# Fitting an antibody to glutamyl-tRNA synthetase

One arginine stands out on the surface we will look at today: it sits on a helix, with a glutamate one turn before it and an aspartate right after it. It belongs to our target, a sequence from a gammaproteobacterial glutamyl-tRNA synthetase. Every structure and binding effect you will meet here was predicted by a model, and none is an experimental finding.

The target: MARQPLEVVRDKLAAISDWTAENVHHAIQATADELEVGMGKVGMPLRVAVTGVGQSPALDVTVHAIGKSRSVDRINKALAFIAEREGQAS

The starting antibody Fv: VH: EVKLLESGPGLVAPSESLSITCTISGFSVTSYRVSWIRQPPGKGLEWLGVIRYKGITLFNSLFKSRLSITRDNSKSQVFLEMDSLQTDDTAMYYCAKQSAAGALDYWGQGTSVTVSS VL: EIVMTQSPKFMSTSIGDRVNITCKATQNVSSEVTWYQQKPGQSPQALIFLASKRHTGVPARFTGSGSGTDFTLTINNVKSEDLADYFCLQHYPGRMTFGSGTKLEIK

Co-folded model of the target and the binder:
């Protein structure tokens, strides 16, 4: 269930040229818009992927403070776990 | 079991269009991204484009004016169309599933297309 | 426009040897690199994804390393069945590109 939100938000975060909390927020919103889901469907899996927990300061500020490269790497780790489980399921 | 199978015309005359069908089982074409790749004789792999979840596409910039990727969700099929073929478009054409991690993890066996008079 | 420069183009090796194949990206692609093996007459098969993770069923003698721009596929203890072409793929968000390939010959 979290695969598509994580894939799309990772793509949009990686594409940010001016790394600001505002542009991180825009990337999260654009992900929700593209997938036609609520912000929570994107925010919760992203928060867990980048922080390891379901609670944190404001997500856009948190992701901004972590940095683009580290955030993308953490999202990729979550996606690798999902890919392994999906390979087993198919 | 994930399977992809390409079906194409085999032989195409120069300046004509190519249409290839990727028939898919074992995953939903609306849940995973599907890419097209080709391999000309004696050359490497060339990524052509991808169709994403809501039908959004992205193409290799060298081919974008000639390419179309569409799908039929009810038949579990993805289509590649390429216009204005020339002899250097002769290649093996593949469709491939993209994993959550972004890899092309399952490939079809490919279909050979020769562009010749 | 990310170019993947792969080397070597050709390598001849003996059973039991260690082989390194490299790909260099023109831009930072994080760990978004997958390595493929293509045996004669077959479609490519994924070996290593996310630069270093072995795909299901891939023997431990295949390892991947690197991040950013420099990536290496290592084949330890080469076996006769490793006769193949090898390709890297970058799949950083946006358009994908393959390396030009490495033909591995086994003496």
């Amino acid at each position: 269930m979290a695969r598509q939100p994580l894939e799309v938000v990772r793509d949009k975060l990686a594409a940010i040229s001016d790394w600001t909390a505002e542009n991180v927020h825009h990337a999260i919103q654009a992900t929700a818009d593209e997938l036609e889901v609520g912000m929570g469907k994107v925010g919760m899996p992203l928060r867990v992927a980048v922080t390891g927990v379901g609670q944190s300061p404001a997500l856009d500020v948190t992701v901004h403070a972590i940095g683009k490269s580290r955030s993308v790497d953490r999202i990729n780790k979550a996606l690798a776990f999902i890919a392994e489980r999906e390979g087993q399921a198919s | 079991e994930v399977k992809l199978l390409e079906s194409g015309p085999g032989l195409v005359a120069p300046s004509e269009s190519l249409s290839i069908t990727c028939t898919i089982s074992g995953f939903s074409v609306t849940s995973y991204r599907v890419s097209w790749i080709r391999q000309p004789p004696g050359k490497g792999l060339e990524w052509l484009g991808v169709i994403r979840y809501k039908g959004i596409t992205l193409f290799n910039s060298l081919f974008k004016s000639r390419l179309s990727i569409t799908r039929d969700n009810s038949k579990s099929q993805v289509f590649l169309e390429m216009d204005s073929l020339q002899t250097d478009d002769t290649a093996m054409y593949y469709c491939a599933k993209q994993s959550a991690a972004g890899a092309l993890d399952y490939w079809g066996q490919g279909t050979s297309v020769t562009v010749s008079s | 426009e990310i170019v993947m420069t792969q080397s070597p183009k050709f390598m001849s090796t003996s059973i039991g040897d260690r082989v390194n194949i490299t790909c260099k990206a023109t831009q930072n692609v994080s760990s978004e690199v997958t390595w493929y093996q293509q045996k004669p007459g077959q479609s490519p098969q994924a070996l290593i994804f996310l630069a270093s993770k072995r795909h299901t069923g891939v023997p431990a003698r295949f390892t991947g390393s690197g991040s950013g721009t420099d990536f290496t596929l290592t084949i330890n203890n080469v076996k006769s069945e490793d006769l193949a072409d090898y390709f890297c793929l970058q799949h950083y968000p946006g358009r994908m590109t393959f390396g030009s390939g490495t033909k591995l010959e086994i003496k």

Residues are numbered sequentially along each chain. Each trial was compared with the baseline, meaning the best design up to that point. Our first baseline had no reliably modelled position on the target.

## Heavy Thr30→Ile and light Tyr92→Leu

This variant was predicted to lower affinity. The swaps put aliphatic side chains in place of hydroxyl-bearing ones in CDR-H1 and CDR-L3. Neither design docked convincingly, so contacts could not tell us why.

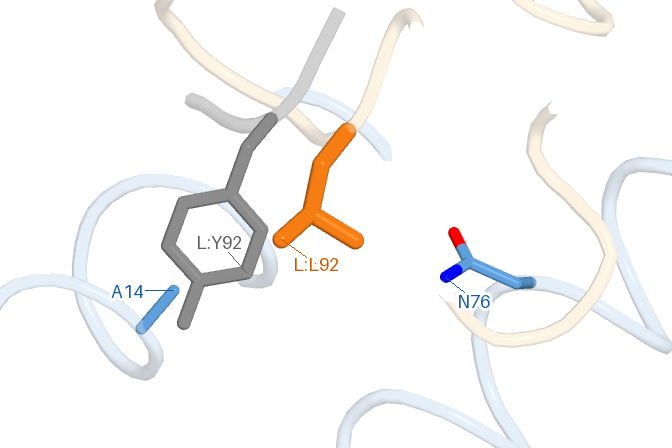
Light Tyr92→Leu with target Ala14 and Asn76; in the close-ups, old side chains are gray, new ones orange and target residues blue. These views use one predicted model apiece and draw its polar contacts as dashes; the text goes by what most predictions agree on, which may be fewer bonds.

## Heavy Lys54→Thr and heavy Ala100→Pro

Under these swaps, predicted binding was worse. CDR-H2 lost a positive charge and CDR-H3 gained a backbone constraint, but with placement still uncertain, we could blame neither.

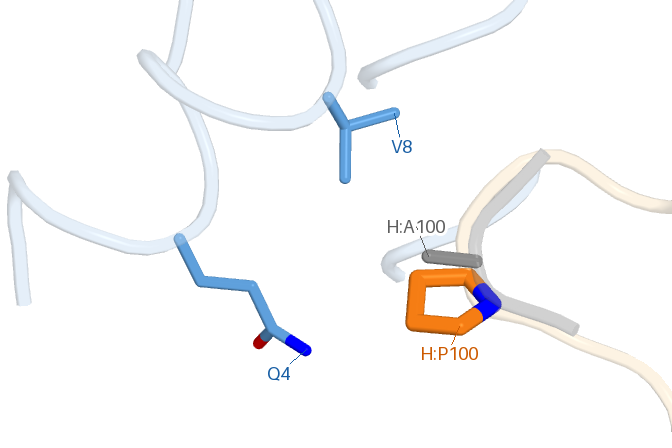
Heavy Ala100→Pro with target Gln4 and Val8, the old binder overlaid on the new pose.

## Heavy Tyr53→Arg and light Pro93→Phe

The computed verdict on this pair was a setback. A charge replaced an aromatic ring in CDR-H2, and a bulky ring replaced proline in CDR-L3. No trustworthy interface emerged.

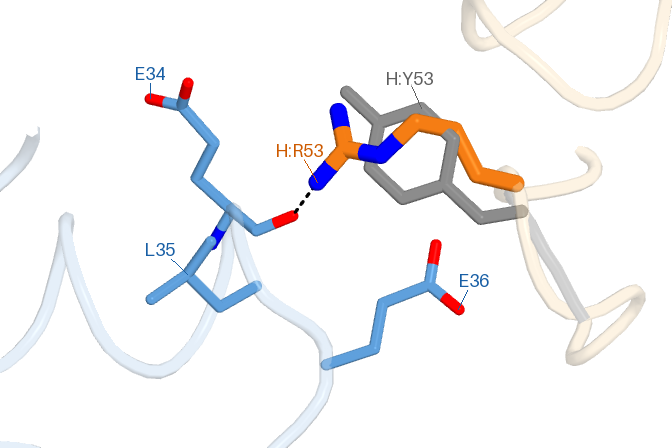
Heavy Tyr53→Arg with target Glu34, Leu35 and Glu36, the old binder overlaid on the new pose.

## Heavy Lys54→Arg

This swap was likely a step back, by the model's estimate. It kept the CDR-H2 charge but spread it over a broader group. We had no dependable contacts to explain the drop.

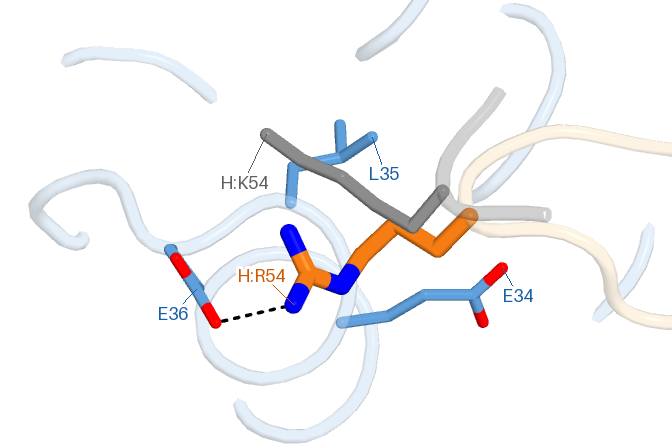
Heavy Lys54→Arg with target Glu34, Leu35 and Glu36.

## Light Lys53→Ile

What this swap produced was weaker predicted binding. A flexible, charged side chain in CDR-L2 became branched and hydrophobic, and the complex stayed unresolved.

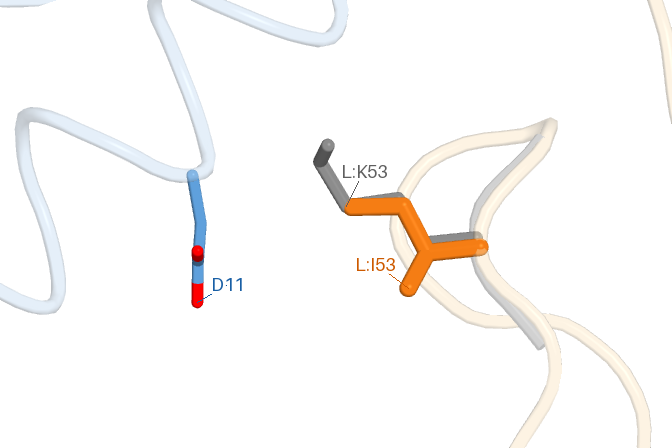
Light Lys53→Ile with target Asp11, the old binder overlaid on the new pose.

## Heavy Tyr53→Leu and light Leu50→Trp

The model classed this variant as affinity-lowering. CDR-H2 gave up a ring while CDR-L2 acquired a large one, with no credible pose to reveal either effect.

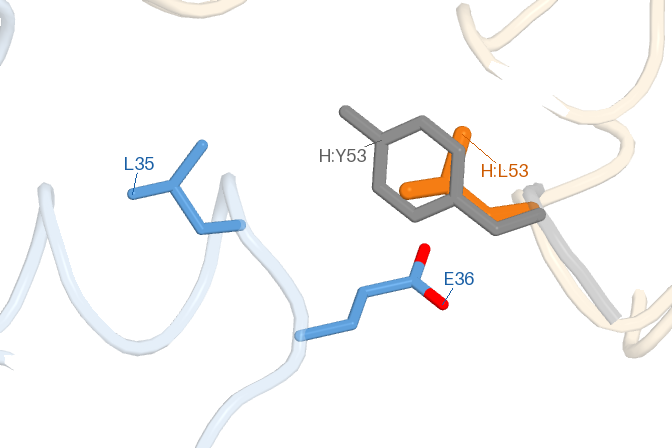
Heavy Tyr53→Leu with target Leu35 and Glu36, the old binder overlaid on the new pose.

## Heavy Arg33→His and light Glu32→Leu

With these swaps, binding was expected to be worse. CDR-H1 and CDR-L1 each lost a full charge, and with it a potential salt bridge, though docking was too uncertain to confirm that cause.

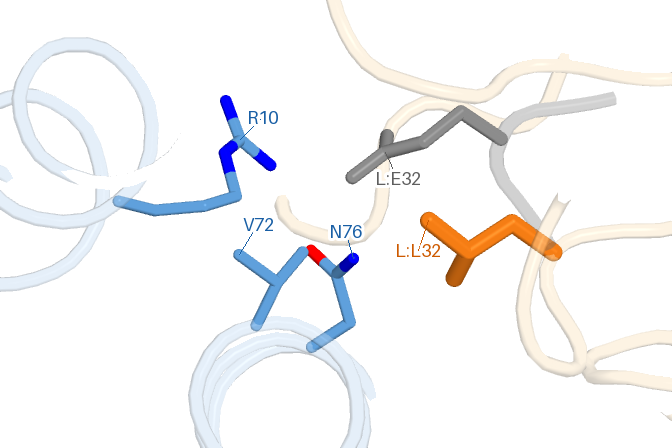
Light Glu32→Leu with target Arg10, Val72 and Asn76.

## Light Tyr92→Asn

In short, this was a predicted setback. A small amide offered CDR-L3 less packing surface than tyrosine, but we still had no reliable interface to inspect.

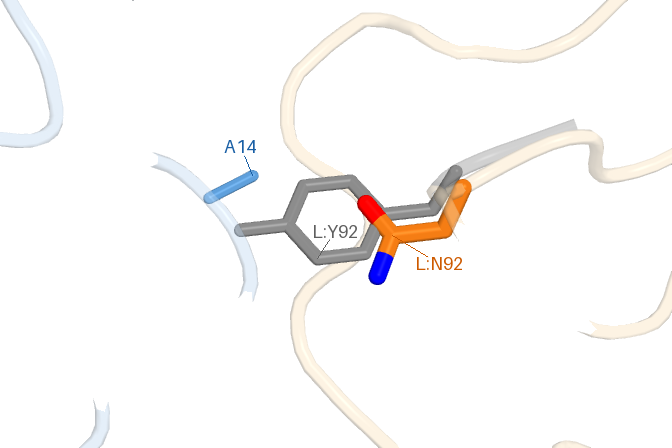
Light Tyr92→Asn with target Ala14.

## Heavy Tyr32→Trp and light Tyr92→Arg

This pair was probably a loss, according to the model. It enlarged a CDR-H1 ring and charged CDR-L3 without settling the antibody's position. The starting design remained the baseline.

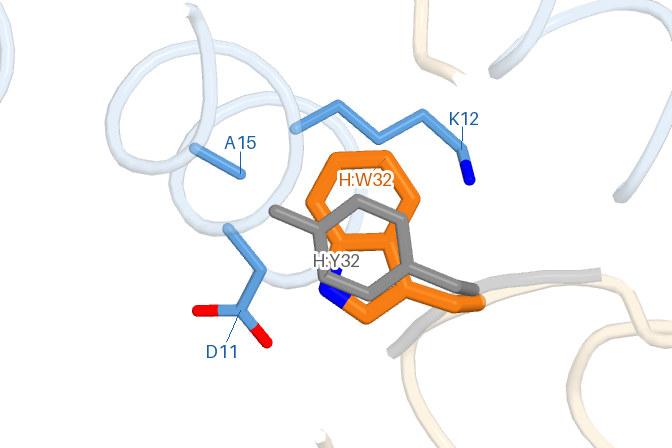
Heavy Tyr32→Trp with target Asp11, Lys12 and Ala15, the old binder overlaid on the new pose.

## Heavy Ser99→Asn

What this swap gave us was tighter predicted binding, and we carried it forward. The antibody now had a credible pose, in which the new CDR-H3 asparagine brushed target Glu7, Ala83 and Glu86. Such light contact hardly explained the gain. An amide offers more hydrogen-bonding options than serine's hydroxyl, so perhaps it helped shape the loop.

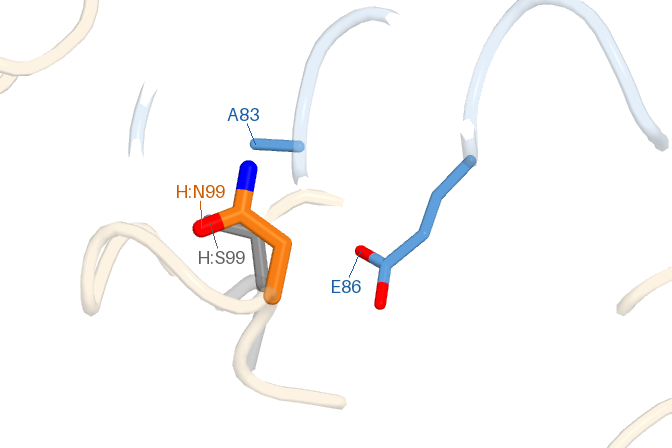
Heavy Ser99→Asn with target Ala83 and Glu86.

## Heavy Tyr53→Phe and light Glu32→Asp

This variant was predicted to enhance affinity greatly, and it became the baseline. In CDR-H2, tyrosine had packed against target Gln4 and Val8 and hydrogen-bonded to Glu7. Phenylalanine, lacking the hydroxyl, lost that bond but lay against target Gln4, Glu7, Val8 and Leu35.

In CDR-L1, the shorter aspartate kept the salt bridge to target Arg10, our opening arginine, while giving up packing against it and a hydrogen bond to target Asn76.

Elsewhere, heavy Ser31 gained a hydrogen bond to target Arg3, and heavy Arg52 a salt bridge to target Glu34. Light Ser30 lost its bond to target Asp73, and light Lys53 its packing on target Ala80. The antibody seemed to have reseated itself, but this trial could not divide the credit.

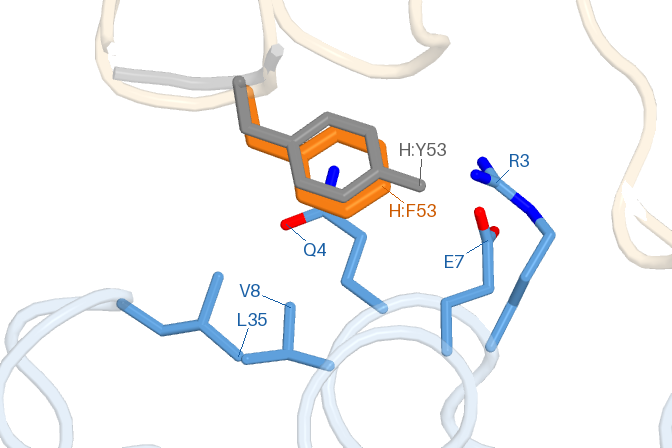
Heavy Tyr53→Phe with target Arg3, Gln4, Glu7, Val8 and Leu35.

## Light Ser30→Leu and light Pro93→Gly

Under these swaps, modelled binding was far worse. The CDR-L1 serine had only grazed target Asn76, while the CDR-L3 proline had rested against target Asp11 and Ala14. Afterwards, the model could no longer place the antibody reliably. Leucine's bulk near a polar patch or glycine's flexibility might have been responsible.

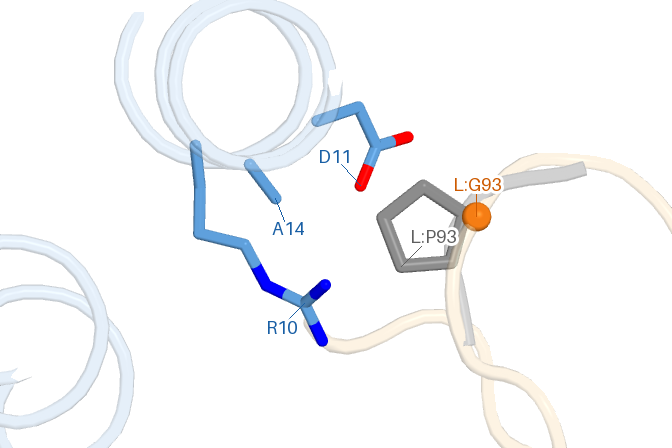
Light Pro93→Gly with target Arg10, Asp11 and Ala14, the variant overlaid on the earlier pose.

## Heavy Ile56→Val and light Pro93→Gly

Here the computed result was an improvement, and both swaps entered the baseline. Valine, in CDR-H2, packed against target Glu34 as isoleucine had. Glycine traded proline's packing for faint contact with target Arg10, Asp11, Ala14 and Ala15.

Around them, heavy Arg33 settled against target Glu7, and light Ser30 and Ser31 formed hydrogen bonds to target Asp73 and Asn76, respectively. On the heavy chain, Ser31 lost a bond to target Arg3, Lys54 its packing on target Glu36, and Asn99 its packing on target Ala83.

Smaller side chains may have let the light chain sit closer, though neither swap was isolated. Since glycine was tolerated here, light Leu30 became the likelier culprit in the previous trial.

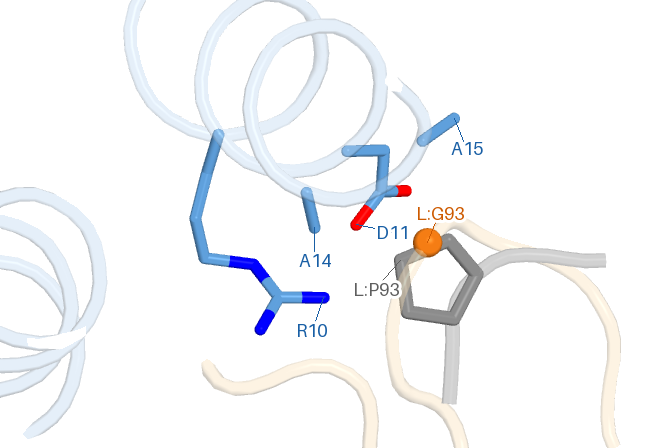
Light Pro93→Gly with target Arg10, Asp11, Ala14 and Ala15.

## Light Lys53→Leu and light Gly94→Asn

By the model's reckoning, this pair was likely a major setback. The lysine had packed on target Ala80 and formed a salt bridge with target Glu84, while the CDR-L3 glycine had skimmed target Asp11. The variant had no dependable pose. Leucine may have suited the acidic neighbor poorly, or the loop may have needed glycine's backbone freedom.

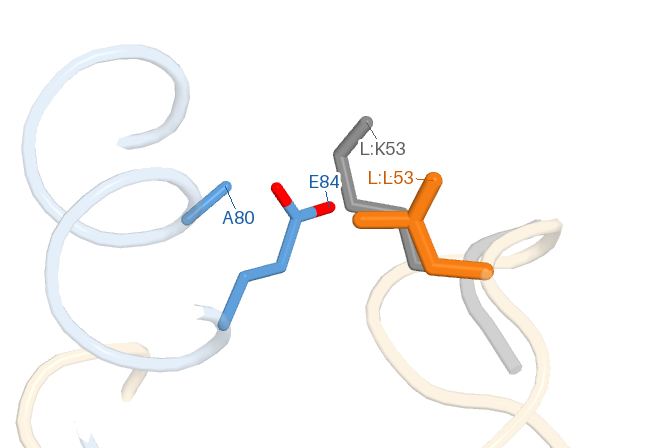
Light Lys53→Leu with target Ala80 and Glu84, the variant overlaid on the earlier pose.

## Light Lys53→Asn

What this swap produced was essentially unaltered predicted binding, so we kept lysine. Asparagine made only glancing contact with target Ala80 and Glu84. Light Phe49, in the framework, picked up packing on target Ala80, while light Tyr92 lost its packing on target Val72. The salt bridge therefore looked dispensable, at least with a small polar replacement and a neighbor able to compensate.

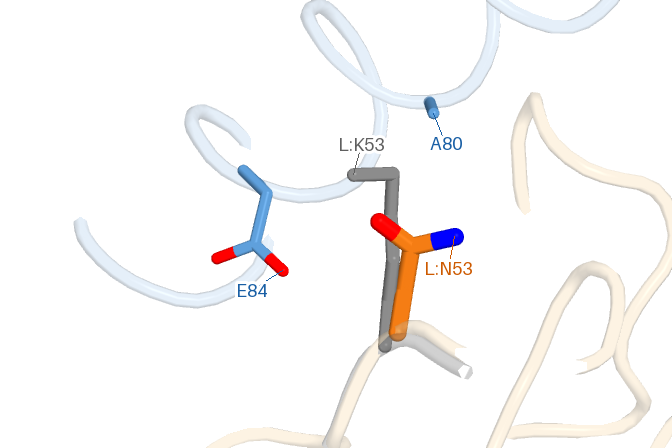
Light Lys53→Asn with target Ala80 and Glu84.

## Heavy Phe53→Tyr

This reversal was predicted to roughly preserve affinity, and phenylalanine stayed. Tyrosine still packed against target Gln4, Val8 and Leu35, and it hydrogen-bonded to target Arg3 and Glu7. Heavy Lys54 also regained contact with target Glu36.

Why no gain? Polar groups must shed water to bond with each other, which may have cancelled the benefit. The tie also hinted that light Glu32→Asp had driven the earlier large improvement, although the background had since changed.

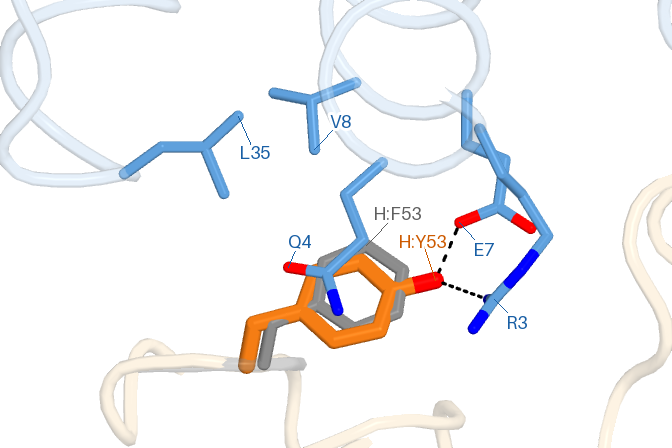
Heavy Phe53→Tyr with target Arg3, Gln4, Glu7, Val8 and Leu35.

## Heavy Arg52→Pro and light Lys53→Tyr

With these swaps, predicted binding was much worse. The arginine had formed a salt bridge with target Glu34, despite lying near the like charge of target Lys12, and the lysine had paired with target Glu84. No reliable pose survived. Because the lysine's bridge had seemed dispensable, suspicion fell on losing the arginine or distorting CDR-H2 with proline, though tyrosine's bulk could also have mattered.

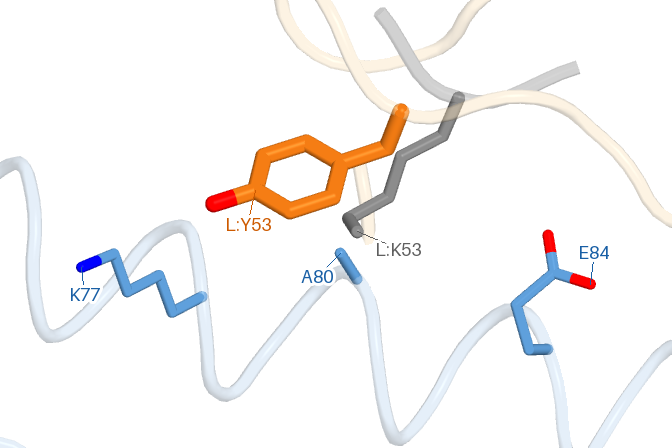
Light Lys53→Tyr with target Lys77, Ala80 and Glu84.

## Light Tyr92→Asn and light Gly93→Val

The computed summary for this pair was a large setback. Tyrosine had packed against target Ala14 and Val72, with glycine lying lightly along the helix carrying target Arg10. The variant could not be placed with confidence. Removing the ring may have cost hydrophobic contact, and branched valine may have strained the loop.

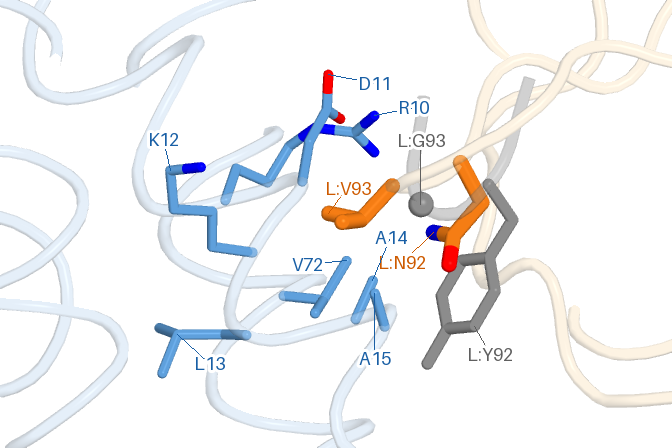
Light Tyr92→Asn and Gly93→Val with target Arg10, Asp11, Lys12, Leu13, Ala14, Ala15 and Val72, the variant overlaid on the earlier pose.

## What this target wants

The best design carried heavy Tyr53→Phe, Ile56→Val and Ser99→Asn, with light Glu32→Asp and Pro93→Gly. It had a confidently modelled interface and was predicted to bind far better than the start.

Its sequence: VH: EVKLLESGPGLVAPSESLSITCTISGFSVTSYRVSWIRQPPGKGLEWLGVIRFKGVTLFNSLFKSRLSITRDNSKSQVFLEMDSLQTDDTAMYYCAKQNAAGALDYWGQGTSVTVSS VL: EIVMTQSPKFMSTSIGDRVNITCKATQNVSSDVTWYQQKPGQSPQALIFLASKRHTGVPARFTGSGSGTDFTLTINNVKSEDLADYFCLQHYGGRMTFGSGTKLEIK

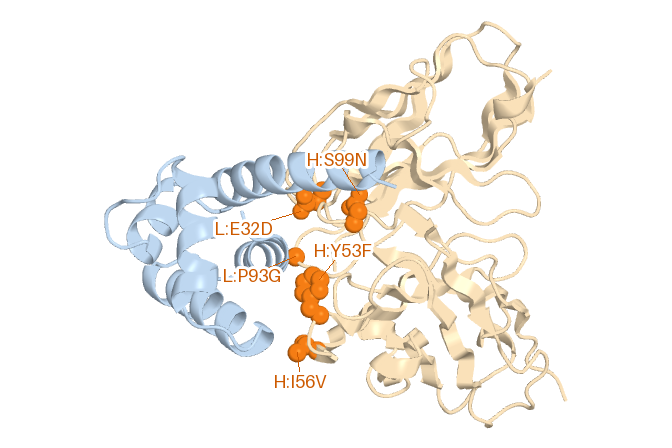
The final complex, with the target pale blue, the binder pale orange and side chains that differ from the start as orange spheres.

So what did the predictions favor? First, matched charges on a largely helical surface. Light Asp32 paired with target Arg10, heavy Arg33 with target Glu7 and Asp11, and heavy Arg52 with target Glu34. Light 53, facing target Glu84, accepted either lysine or asparagine.

Second, they favored rings on the nonpolar patches: phenylalanine or tyrosine at heavy 53 against target Val8 and Leu35, and tyrosine at light 92 against target Ala14 and Val72. Heavy Tyr32 and Ala100 engaged target Arg3 and Glu86, while light Phe49 and Leu50 covered target Ala83 and Ala80, respectively.

Third, they favored compact residues around those anchors: serines at light 30 and 31 for target Asp73 and Asn76, glycine at light 93, valine at heavy 56 and asparagine at heavy 99.

They disfavored variants with large hydrophobic residues at light 30 or 53, with proline at heavy 52, or without the ring at light 92. Most of those warnings came from paired swaps or uncertain poses, so treat them as leads to test.